Interviewer: The target is a DUF4325 domain-containing protein from Brachyspira, with this sequence: MKLVKKYIVLYKDFSPSPFGRYRTDSDVSGEVFREDCLIPSLNKYDKITINLDKLDGIGPSFWDEAFAGLIIHKNYTLDEINKKIQFECSDDKFLIKYIKSFMEKASNLVKK

The starting binder is a nanobody: EVQLVESGGGLVQAGGSLRLSCVASGITVGDSYLAWYRQPPGNERDWVATIGLKKTSYADSVKGRFTVSRDNAKNTLYLQMNSLEPEDTATYYCWDDGNSIWGQGTLVTVSS

The two are predicted to dock like this:
Amino acid sequence: MKLVKKYIVLYKDFSPSPFGRYRTDSDVSGEVFREDCLIPSLNKYDKITINLDKLDGIGPSFWDEAFAGLIIHKNYTLDEINKKIQFECSDDKFLIKYIKSFMEKASNLVKK
Amino acid sequence: EVQLVESGGGLVQAGGSLRLSCVASGITVGDSYLAWYRQPPGNERDWVATIGLKKTSYADSVKGRFTVSRDNAKNTLYLQMNSLEPEDTATYYCWDDGNSIWGQGTLVTVSS
Repeated sequence: MKLVKKYIVLYKDFSPSPFGRYRTDSDVSGEVFREDCLIPSLNKYDKITINLDKLDGIGPSFWDEAFAGLIIHKNYTLDEINKKIQFECSDDKFLIKYIKSFMEKASNLVKK
Repeated sequence: EVQLVESGGGLVQAGGSLRLSCVASGITVGDSYLAWYRQPPGNERDWVATIGLKKTSYADSVKGRFTVSRDNAKNTLYLQMNSLEPEDTATYYCWDDGNSIWGQGTLVTVSS
């Protein structure tokens, strides 16, 4: 039985300072978030909203591994992700576009 | 191969200043997303500062006191630390986000 919606506040529910790409980089890396938080939520809920407020200094590798890694490593399509995941960010208008750019690039790579 | 080598740590009185260096090889510092972290004795690594292509960010605890910069000619990342406090005592690490590489660290001890 699959629940309808989940709300994740990255700062509070995962880490105020996520960093790194792989589990070997840190316990709050992009791989850790993807595998231990995001995938289980995608399996359990129809739609996930991820709030990105208060995050600063987060490197490209975190975003790339967490979200583009769904496409590269876990066989999601960009269309599936866009239907299942919605981002919110009130204090950085650029961040959502930035994250989506990694996923768009990954989607183009796997189609080829 | 990518290597990061920190230096400039030492013993300093409270209120003093130090400049840490991180000499890089195998990457171009001017094109890289780089960060400083610190690990206080008996504690986990804390983010200090990040320098990316377009943005420099600082942890609240160091804003106004610490400045990150780079010298592309020397392929070196710097951390200028002013108004040092005993709470700044830690091993300071340079991090290359693109390759998931840490330096070996340099110890800073601030005495009261």

Numbering runs sequentially along each chain, without an antibody scheme. Where do they meet?

Designer: The site includes the target's loop residues Phe19, Gly20 and Asp56 through Gly59, and its helical Asp25, Pro60 and Ser61. The binder approaches with all three CDR loops and its framework, where Trp47 covers target Asp56 and Gly57, and Tyr37 and Trp102 meet target Phe19. Every structure and every effect on binding here comes from computation, not experiment.

Interviewer: The first mutant is S57V, in CDR2. Binder Ser57 hydrogen-bonds to target Asp56. What is the predicted consequence?

Designer: Decline. Valine still touches Asp56 but has no hydroxyl, and its small contact probably cannot repay the lost bond. We keep the starting design.

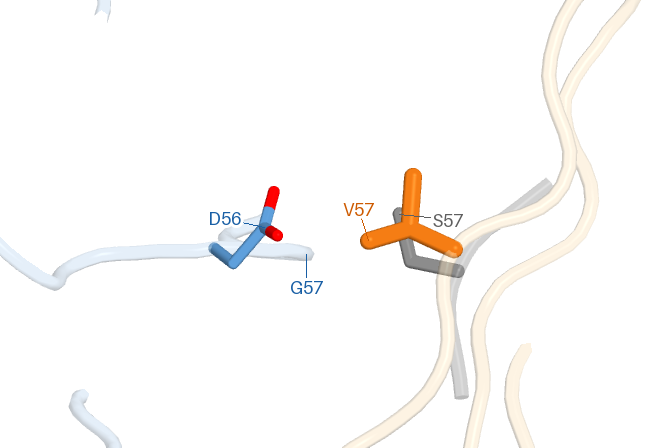
S57V beside target Asp56 and Gly57, with the old side chain gray, the new one orange and target residues blue. Each close-up shows one of several predicted models, with close polar atoms joined by dashes; a bond that most other predictions lack is treated as absent in the text.

Interviewer: Binder Gly98, in CDR3, has no steady target contact. Would G98K make binding suffer?

Designer: No, predicted binding improves, making this the best design so far. Lysine only grazes target Ser61, but binder Trp95 gains contact with target Phe19, binder Thr50 settles against target Gly57, and binder Asp97 adds a backbone hydrogen bond to Ser61. Replacing flexible glycine may steady the loop.

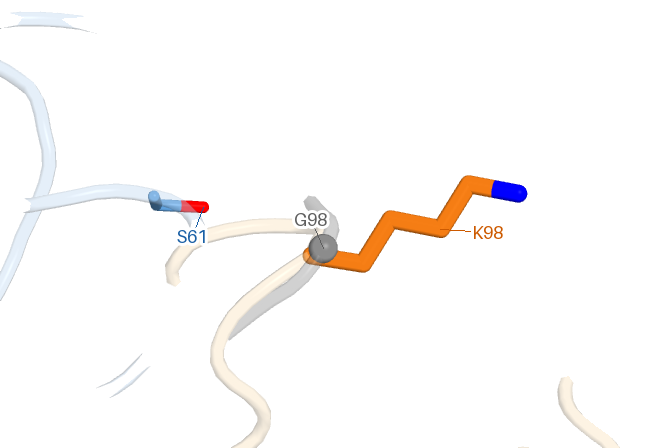
G98K near target Ser61.

Interviewer: Binder Trp95, also in CDR3, now rests against target Phe19 and Asp25. Would W95G be worth keeping?

Designer: No, predicted binding falls sharply, and the binder has no reliable placement. Removing the large ring probably leaves a hollow beside Phe19.

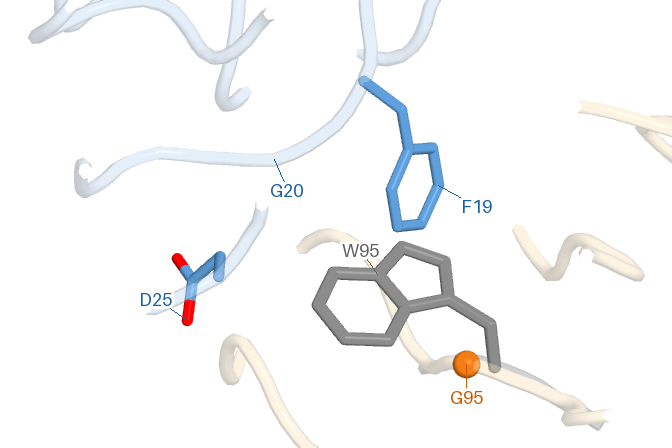
W95G with target Phe19, Gly20 and Asp25.

Interviewer: W95N+D97A changes that tryptophan and binder Asp97, which touches target Gly59 and hydrogen-bonds to Ser61's side chain and backbone. Briefly, the effect?

Designer: Severe impairment is predicted, with no dependable complex. Asparagine lacks the broad ring and alanine the carboxylate, so either swap could be responsible.

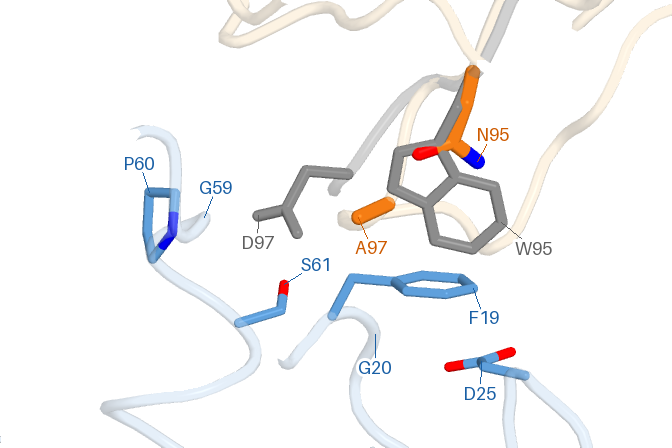
W95N+D97A laid onto the earlier pose, with target Phe19, Asp25 and Ser61.

Interviewer: S57I+D97Y replaces the binder's hydrogen-bonding partners for target Asp56 and Ser61. Does it raise, lower or preserve binding?

Designer: It lowers predicted binding greatly, leaving the arrangement uncertain. Isoleucine cannot bond as serine does, and tyrosine may be too bulky for aspartate's place.

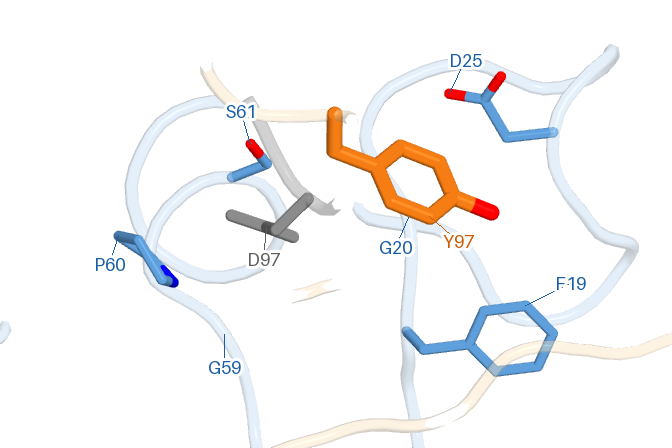
D97Y with target Gly59, Pro60 and Ser61.

Interviewer: Binder Tyr33, in CDR1, lies over target Gly59 and Pro60, while binder Ser57 bonds to target Asp56. Could Y33V+S57R tighten the hold?

Designer: No, the modelled hold is looser. Arginine forms salt bridges with target Asp56 and Asp92, but binder Lys55 loses its bridge to Asp56, and valine reaches only Pro60. The new charge pairs may largely replace an existing one while aromatic coverage shrinks.

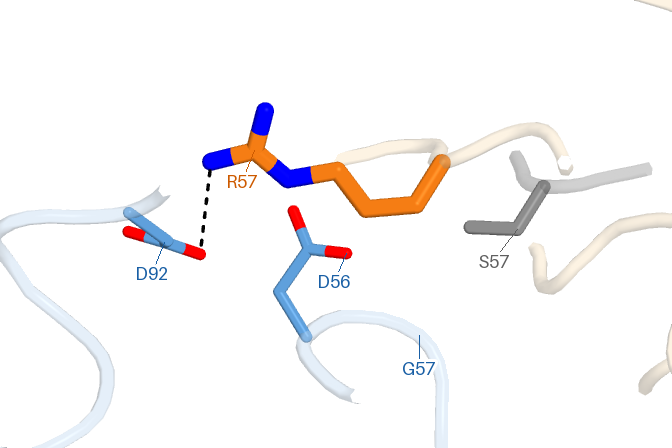
S57R with target Asp56, Gly57 and Asp92.

Interviewer: D97Q+S100Q alters binder Asp97, at target Ser61, and binder Ser100, the CDR3 residue hydrogen-bonded to target Asp25. Your short verdict?

Designer: A steep predicted decline, with no convincing docking. Glutamine is polar, but its extra length may misplace the bonding groups at either position.

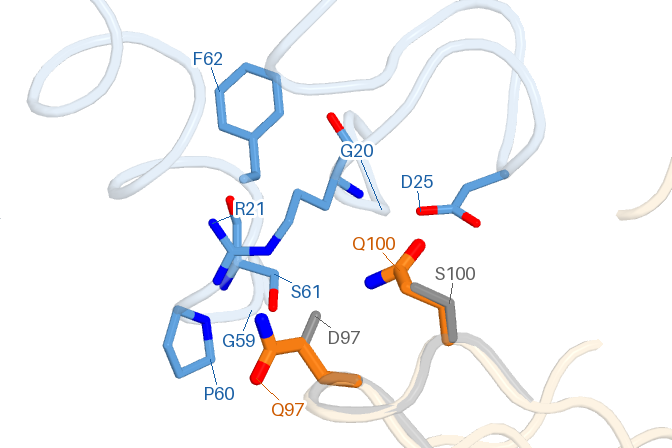
D97Q+S100Q laid onto the earlier pose, with target Asp25 and Ser61.

Interviewer: In CDR2, binder Thr50 hydrogen-bonds to target Gly57's backbone, and binder Lys55 pairs with target Asp56 and Asp92. Would T50K+K55R hurt?

Designer: Yes, predicted binding suffers badly. Lys50 touches Gly57 without the hydrogen bond, and Arg55 merely brushes target Phe94, with both salt bridges gone. Keeping a positive charge seems insufficient when its position shifts.

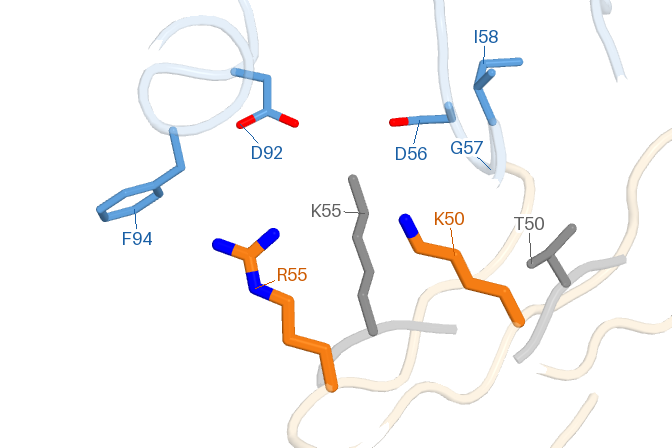
T50K+K55R with target Asp56, Gly57, Asp92 and Phe94.

Interviewer: Consider Y33W+Y58N+S100N. Binder Tyr33 covers target Gly59 and Pro60, binder Tyr58 in CDR2 skims target Asp56, and binder Ser100 bonds to target Asp25. Worth adopting?

Designer: Yes, predicted binding improves, and all three enter the best design so far. Trp33 extends its coverage to target Ile58, Asn100 keeps the hydrogen bond while nestling against Asp25, and Asn58 stays peripheral. The broader ring and closer polar fit may both help, though their shares cannot be separated.

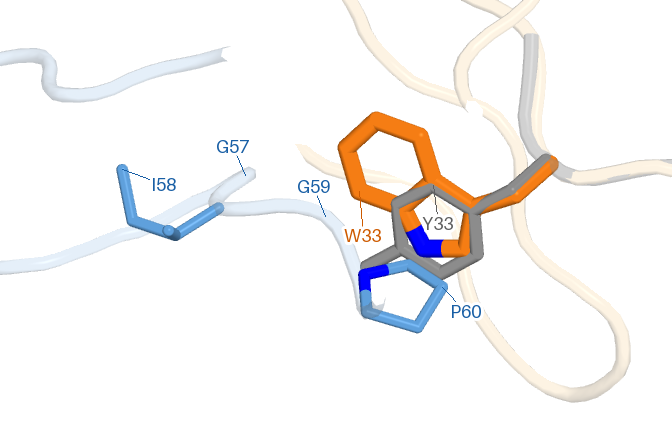
Y33W with target Ile58, Gly59 and Pro60.

Interviewer: Binder Trp33 now spans target Ile58 through Pro60. Briefly, W33G and binding?

Designer: Heavily impaired in the prediction, with no trustworthy binding geometry. Target Gly59 has no side chain, so this stretch probably suits a flat ring lying close to its backbone, which glycine cannot supply.

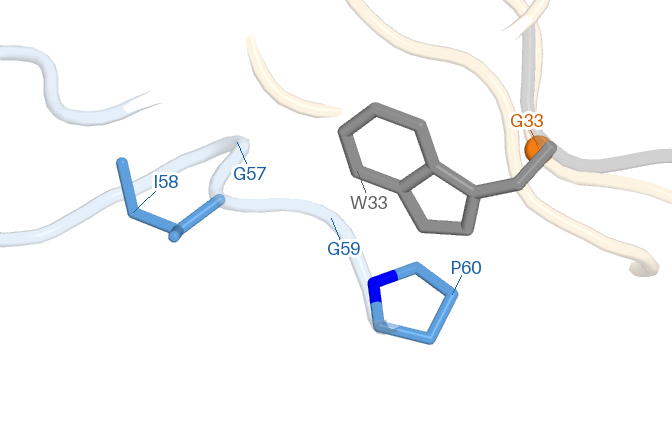
W33G laid onto the earlier pose, with target Ile58, Gly59 and Pro60.

Interviewer: S57Q+D97S+N100Y changes the binder's partners for target Asp56, Ser61 and Asp25, respectively. Does binding rise, fall or hold?

Designer: It is predicted to fall a long way, and the binder's position becomes unclear. All three replacements can hydrogen-bond, but their different reaches may miss the old partners.

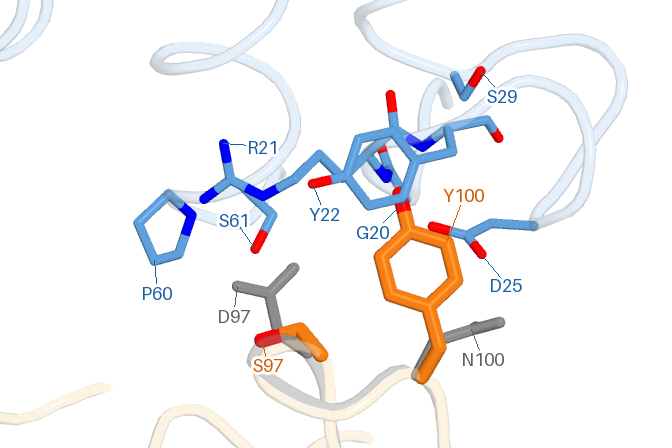
D97S and N100Y laid onto the earlier pose, with target Asp25 and Ser61.

Interviewer: In K55R+S57N+D97L, the binder residues being replaced pair with target Asp56 and Asp92, bond to Asp56, and bond to Ser61, respectively. A tighter hold?

Designer: No, a much looser one is expected, without a credible complex. Leucine resembles aspartate in size but its side chain cannot accept hydrogen bonds. The CDR2 swaps may also contribute.

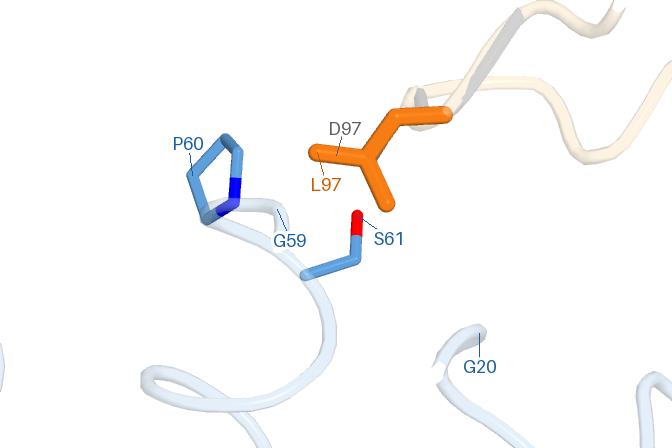
D97L laid onto the earlier pose, with target Gly59, Pro60 and Ser61.

Interviewer: W33L+D97H+N100K replaces the binder's ring over target Pro60 and its partners for target Ser61 and Asp25. The consequence?

Designer: A large predicted decline, with the placement unresolved. Lysine could in principle pair with Asp25, but losing both the flat ring and the carboxylate plausibly outweighs that.

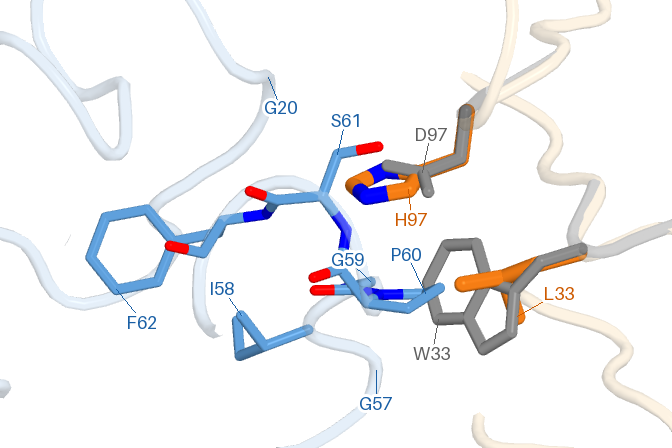
W33L and D97H laid onto the earlier pose, with target Ile58, Pro60 and Ser61.

Interviewer: Binder Thr50 bonds to target Gly57, binder Lys55 pairs with target Asp56 and Asp92, and binder Trp95 meets target Phe19 and Gly20. Would binding suffer with T50E+K55Q+W95L?

Designer: Yes, greatly, in the prediction, and the binder sits differently. Glu50 forms a salt bridge with target Arg21 but lies near the like-charged Asp25. Gln55 grazes target Thr24, and Leu95 meets Pro60. These contacts seem a poor exchange for the original ones.

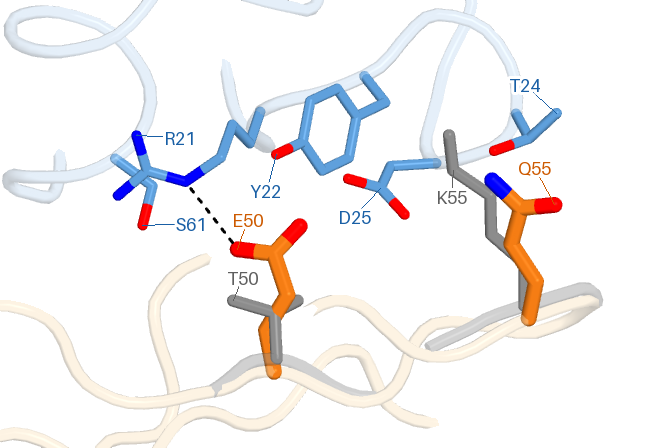
T50E and K55Q with the old binder laid onto the new pose, near target Arg21, Thr24 and Asp25.

Interviewer: Take T28D+K98F+N100S. Binder Thr28, in CDR1, makes no steady contact, binder Lys98 skims target Ser61, and binder Asn100 bonds to target Asp25. Worth keeping?

Designer: No, predicted binding declines. Asp28 stays clear of the target, Phe98 reaches target Pro60, and Ser100 retains the bond with less contact. Elsewhere, binder Trp95 loses target Phe19 and binder Lys55 loses target Asp92, so the seating may shift unfavorably.

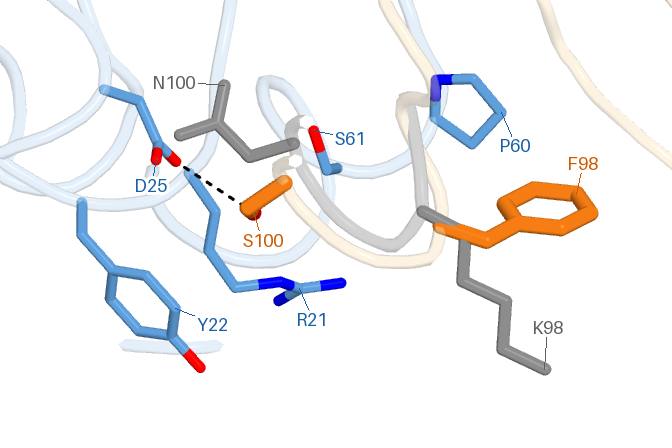
K98F and N100S with target Asp25, Pro60 and Ser61.

Interviewer: And N100H alone, replacing the binder asparagine bonded to target Asp25?

Designer: It impairs predicted binding. Histidine touches target Tyr22 and Asp25 but loses the hydrogen bond, suggesting that the bond is worth more here than extra surface.

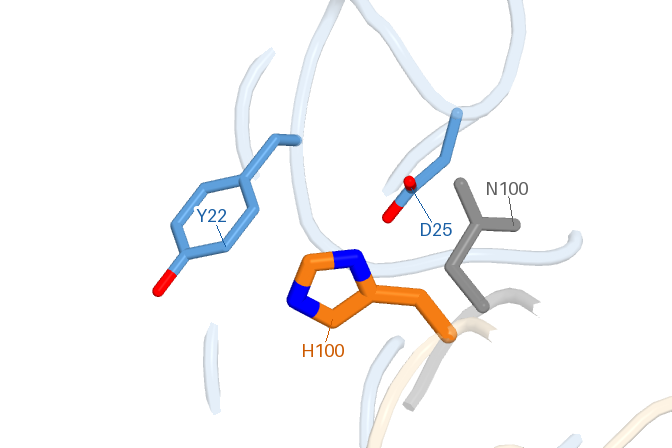
N100H with target Tyr22 and Asp25.

Interviewer: W33H+K55V changes the binder's cover for target Ile58 through Pro60 and its salt bridges to target Asp56 and Asp92. Which way does binding go?

Designer: Far down, as modelled, and no reliable arrangement emerges. Histidine offers a smaller, more polar ring and valine has no charge, so both areas probably weaken.

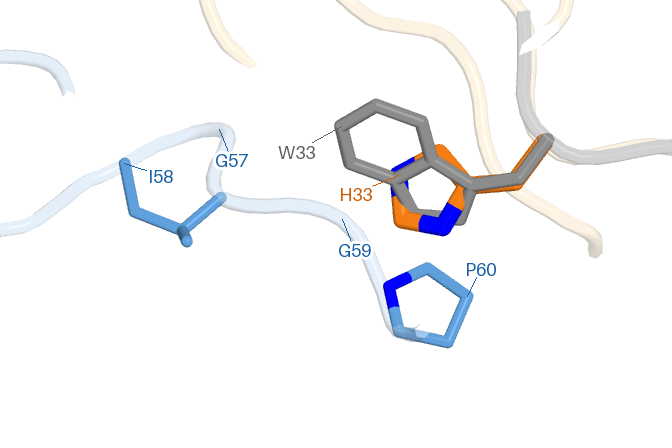
W33H laid onto the earlier pose, with target Ile58, Gly59 and Pro60.

Interviewer: Binder Ser57 bonds to target Asp56, which binder Asn58 only brushes. Could S57F+N58R give a tighter hold?

Designer: Yes, a tighter predicted hold, making this the best design so far. Phenylalanine lies across target Asp56 and Gly57, and its broad face may repay the lost hydrogen bond where valine could not. Arg58 makes little contact but might favor this acidic area, so neither swap gets sole credit. The gain comes despite binder Trp33 losing target Ile58 and binder Lys55 losing target Asp92.

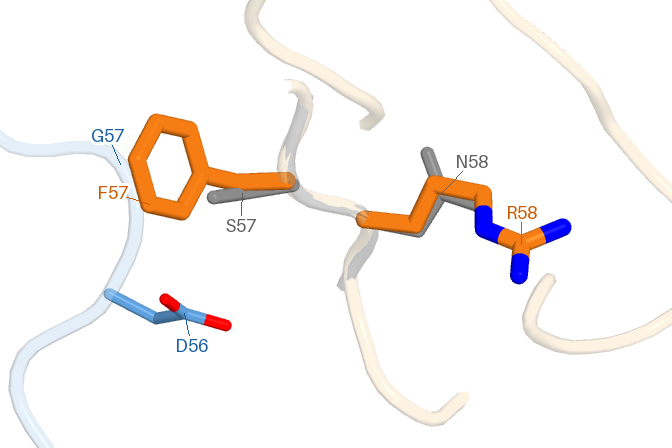
S57F+N58R with target Asp56 and Gly57.

Interviewer: Binder Asp97 sits against target Gly59 and Pro60 and bonds to Ser61. How would you sum up D97E?

Designer: A major predicted decline, with no dependable placement. The charge is unchanged, so one extra methylene probably pushes the carboxylate out of register with Ser61.

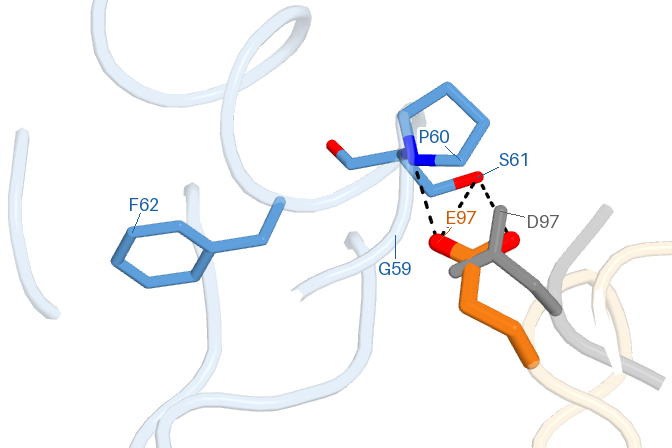
D97E with target Gly59, Pro60 and Ser61.

Interviewer: Which design comes out best overall?

Designer: The one carrying Y33W+S57F+Y58R+G98K+S100N relative to the start. Its predicted binding is far better, and its interface is modelled with confidence. Its sequence is: EVQLVESGGGLVQAGGSLRLSCVASGITVGDSWLAWYRQPPGNERDWVATIGLKKTFRADSVKGRFTVSRDNAKNTLYLQMNSLEPEDTATYYCWDDKNNIWGQGTLVTVSS

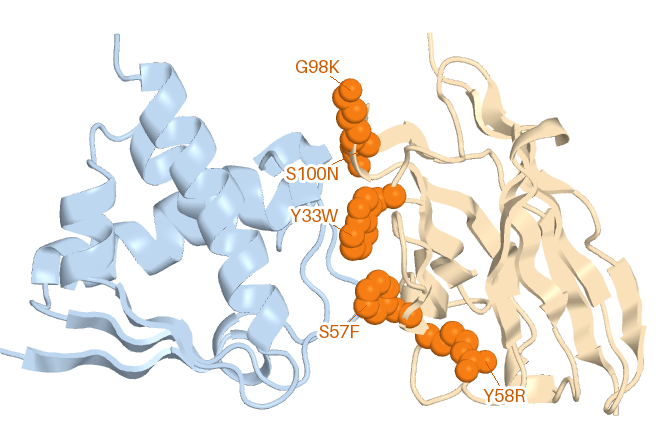
The final complex, with the target pale blue, the binder pale orange and side chains that differ from the start as orange spheres.

Interviewer: What does this target want from a binder?

Designer: The predictions favor broad aromatic faces against its glycine-rich surface: binder Trp33 over target Gly59 and Pro60, Trp95 against target Phe19 and Gly20, and Phe57 over target Asp56 and Gly57. Framework Trp47 and Trp102 add to this coverage, though no mutant tests them.

They also favor short, precisely placed polar groups: binder Asp97 for target Ser61, Asn100 for target Asp25, and Thr50 for target Gly57's backbone. At the binder's edge, lysine beats glycine at 98, and Lys55 seems worth retaining, although it is only ever changed alongside other residues.

They disfavor shrinking the rings at 33 or 95, losing the hydrogen bond at 100, and counting on new salt bridges to offset lost fit. Every mutant that replaces Asp97 fares far worse in the predictions, even the one that changes nothing else and keeps its charge.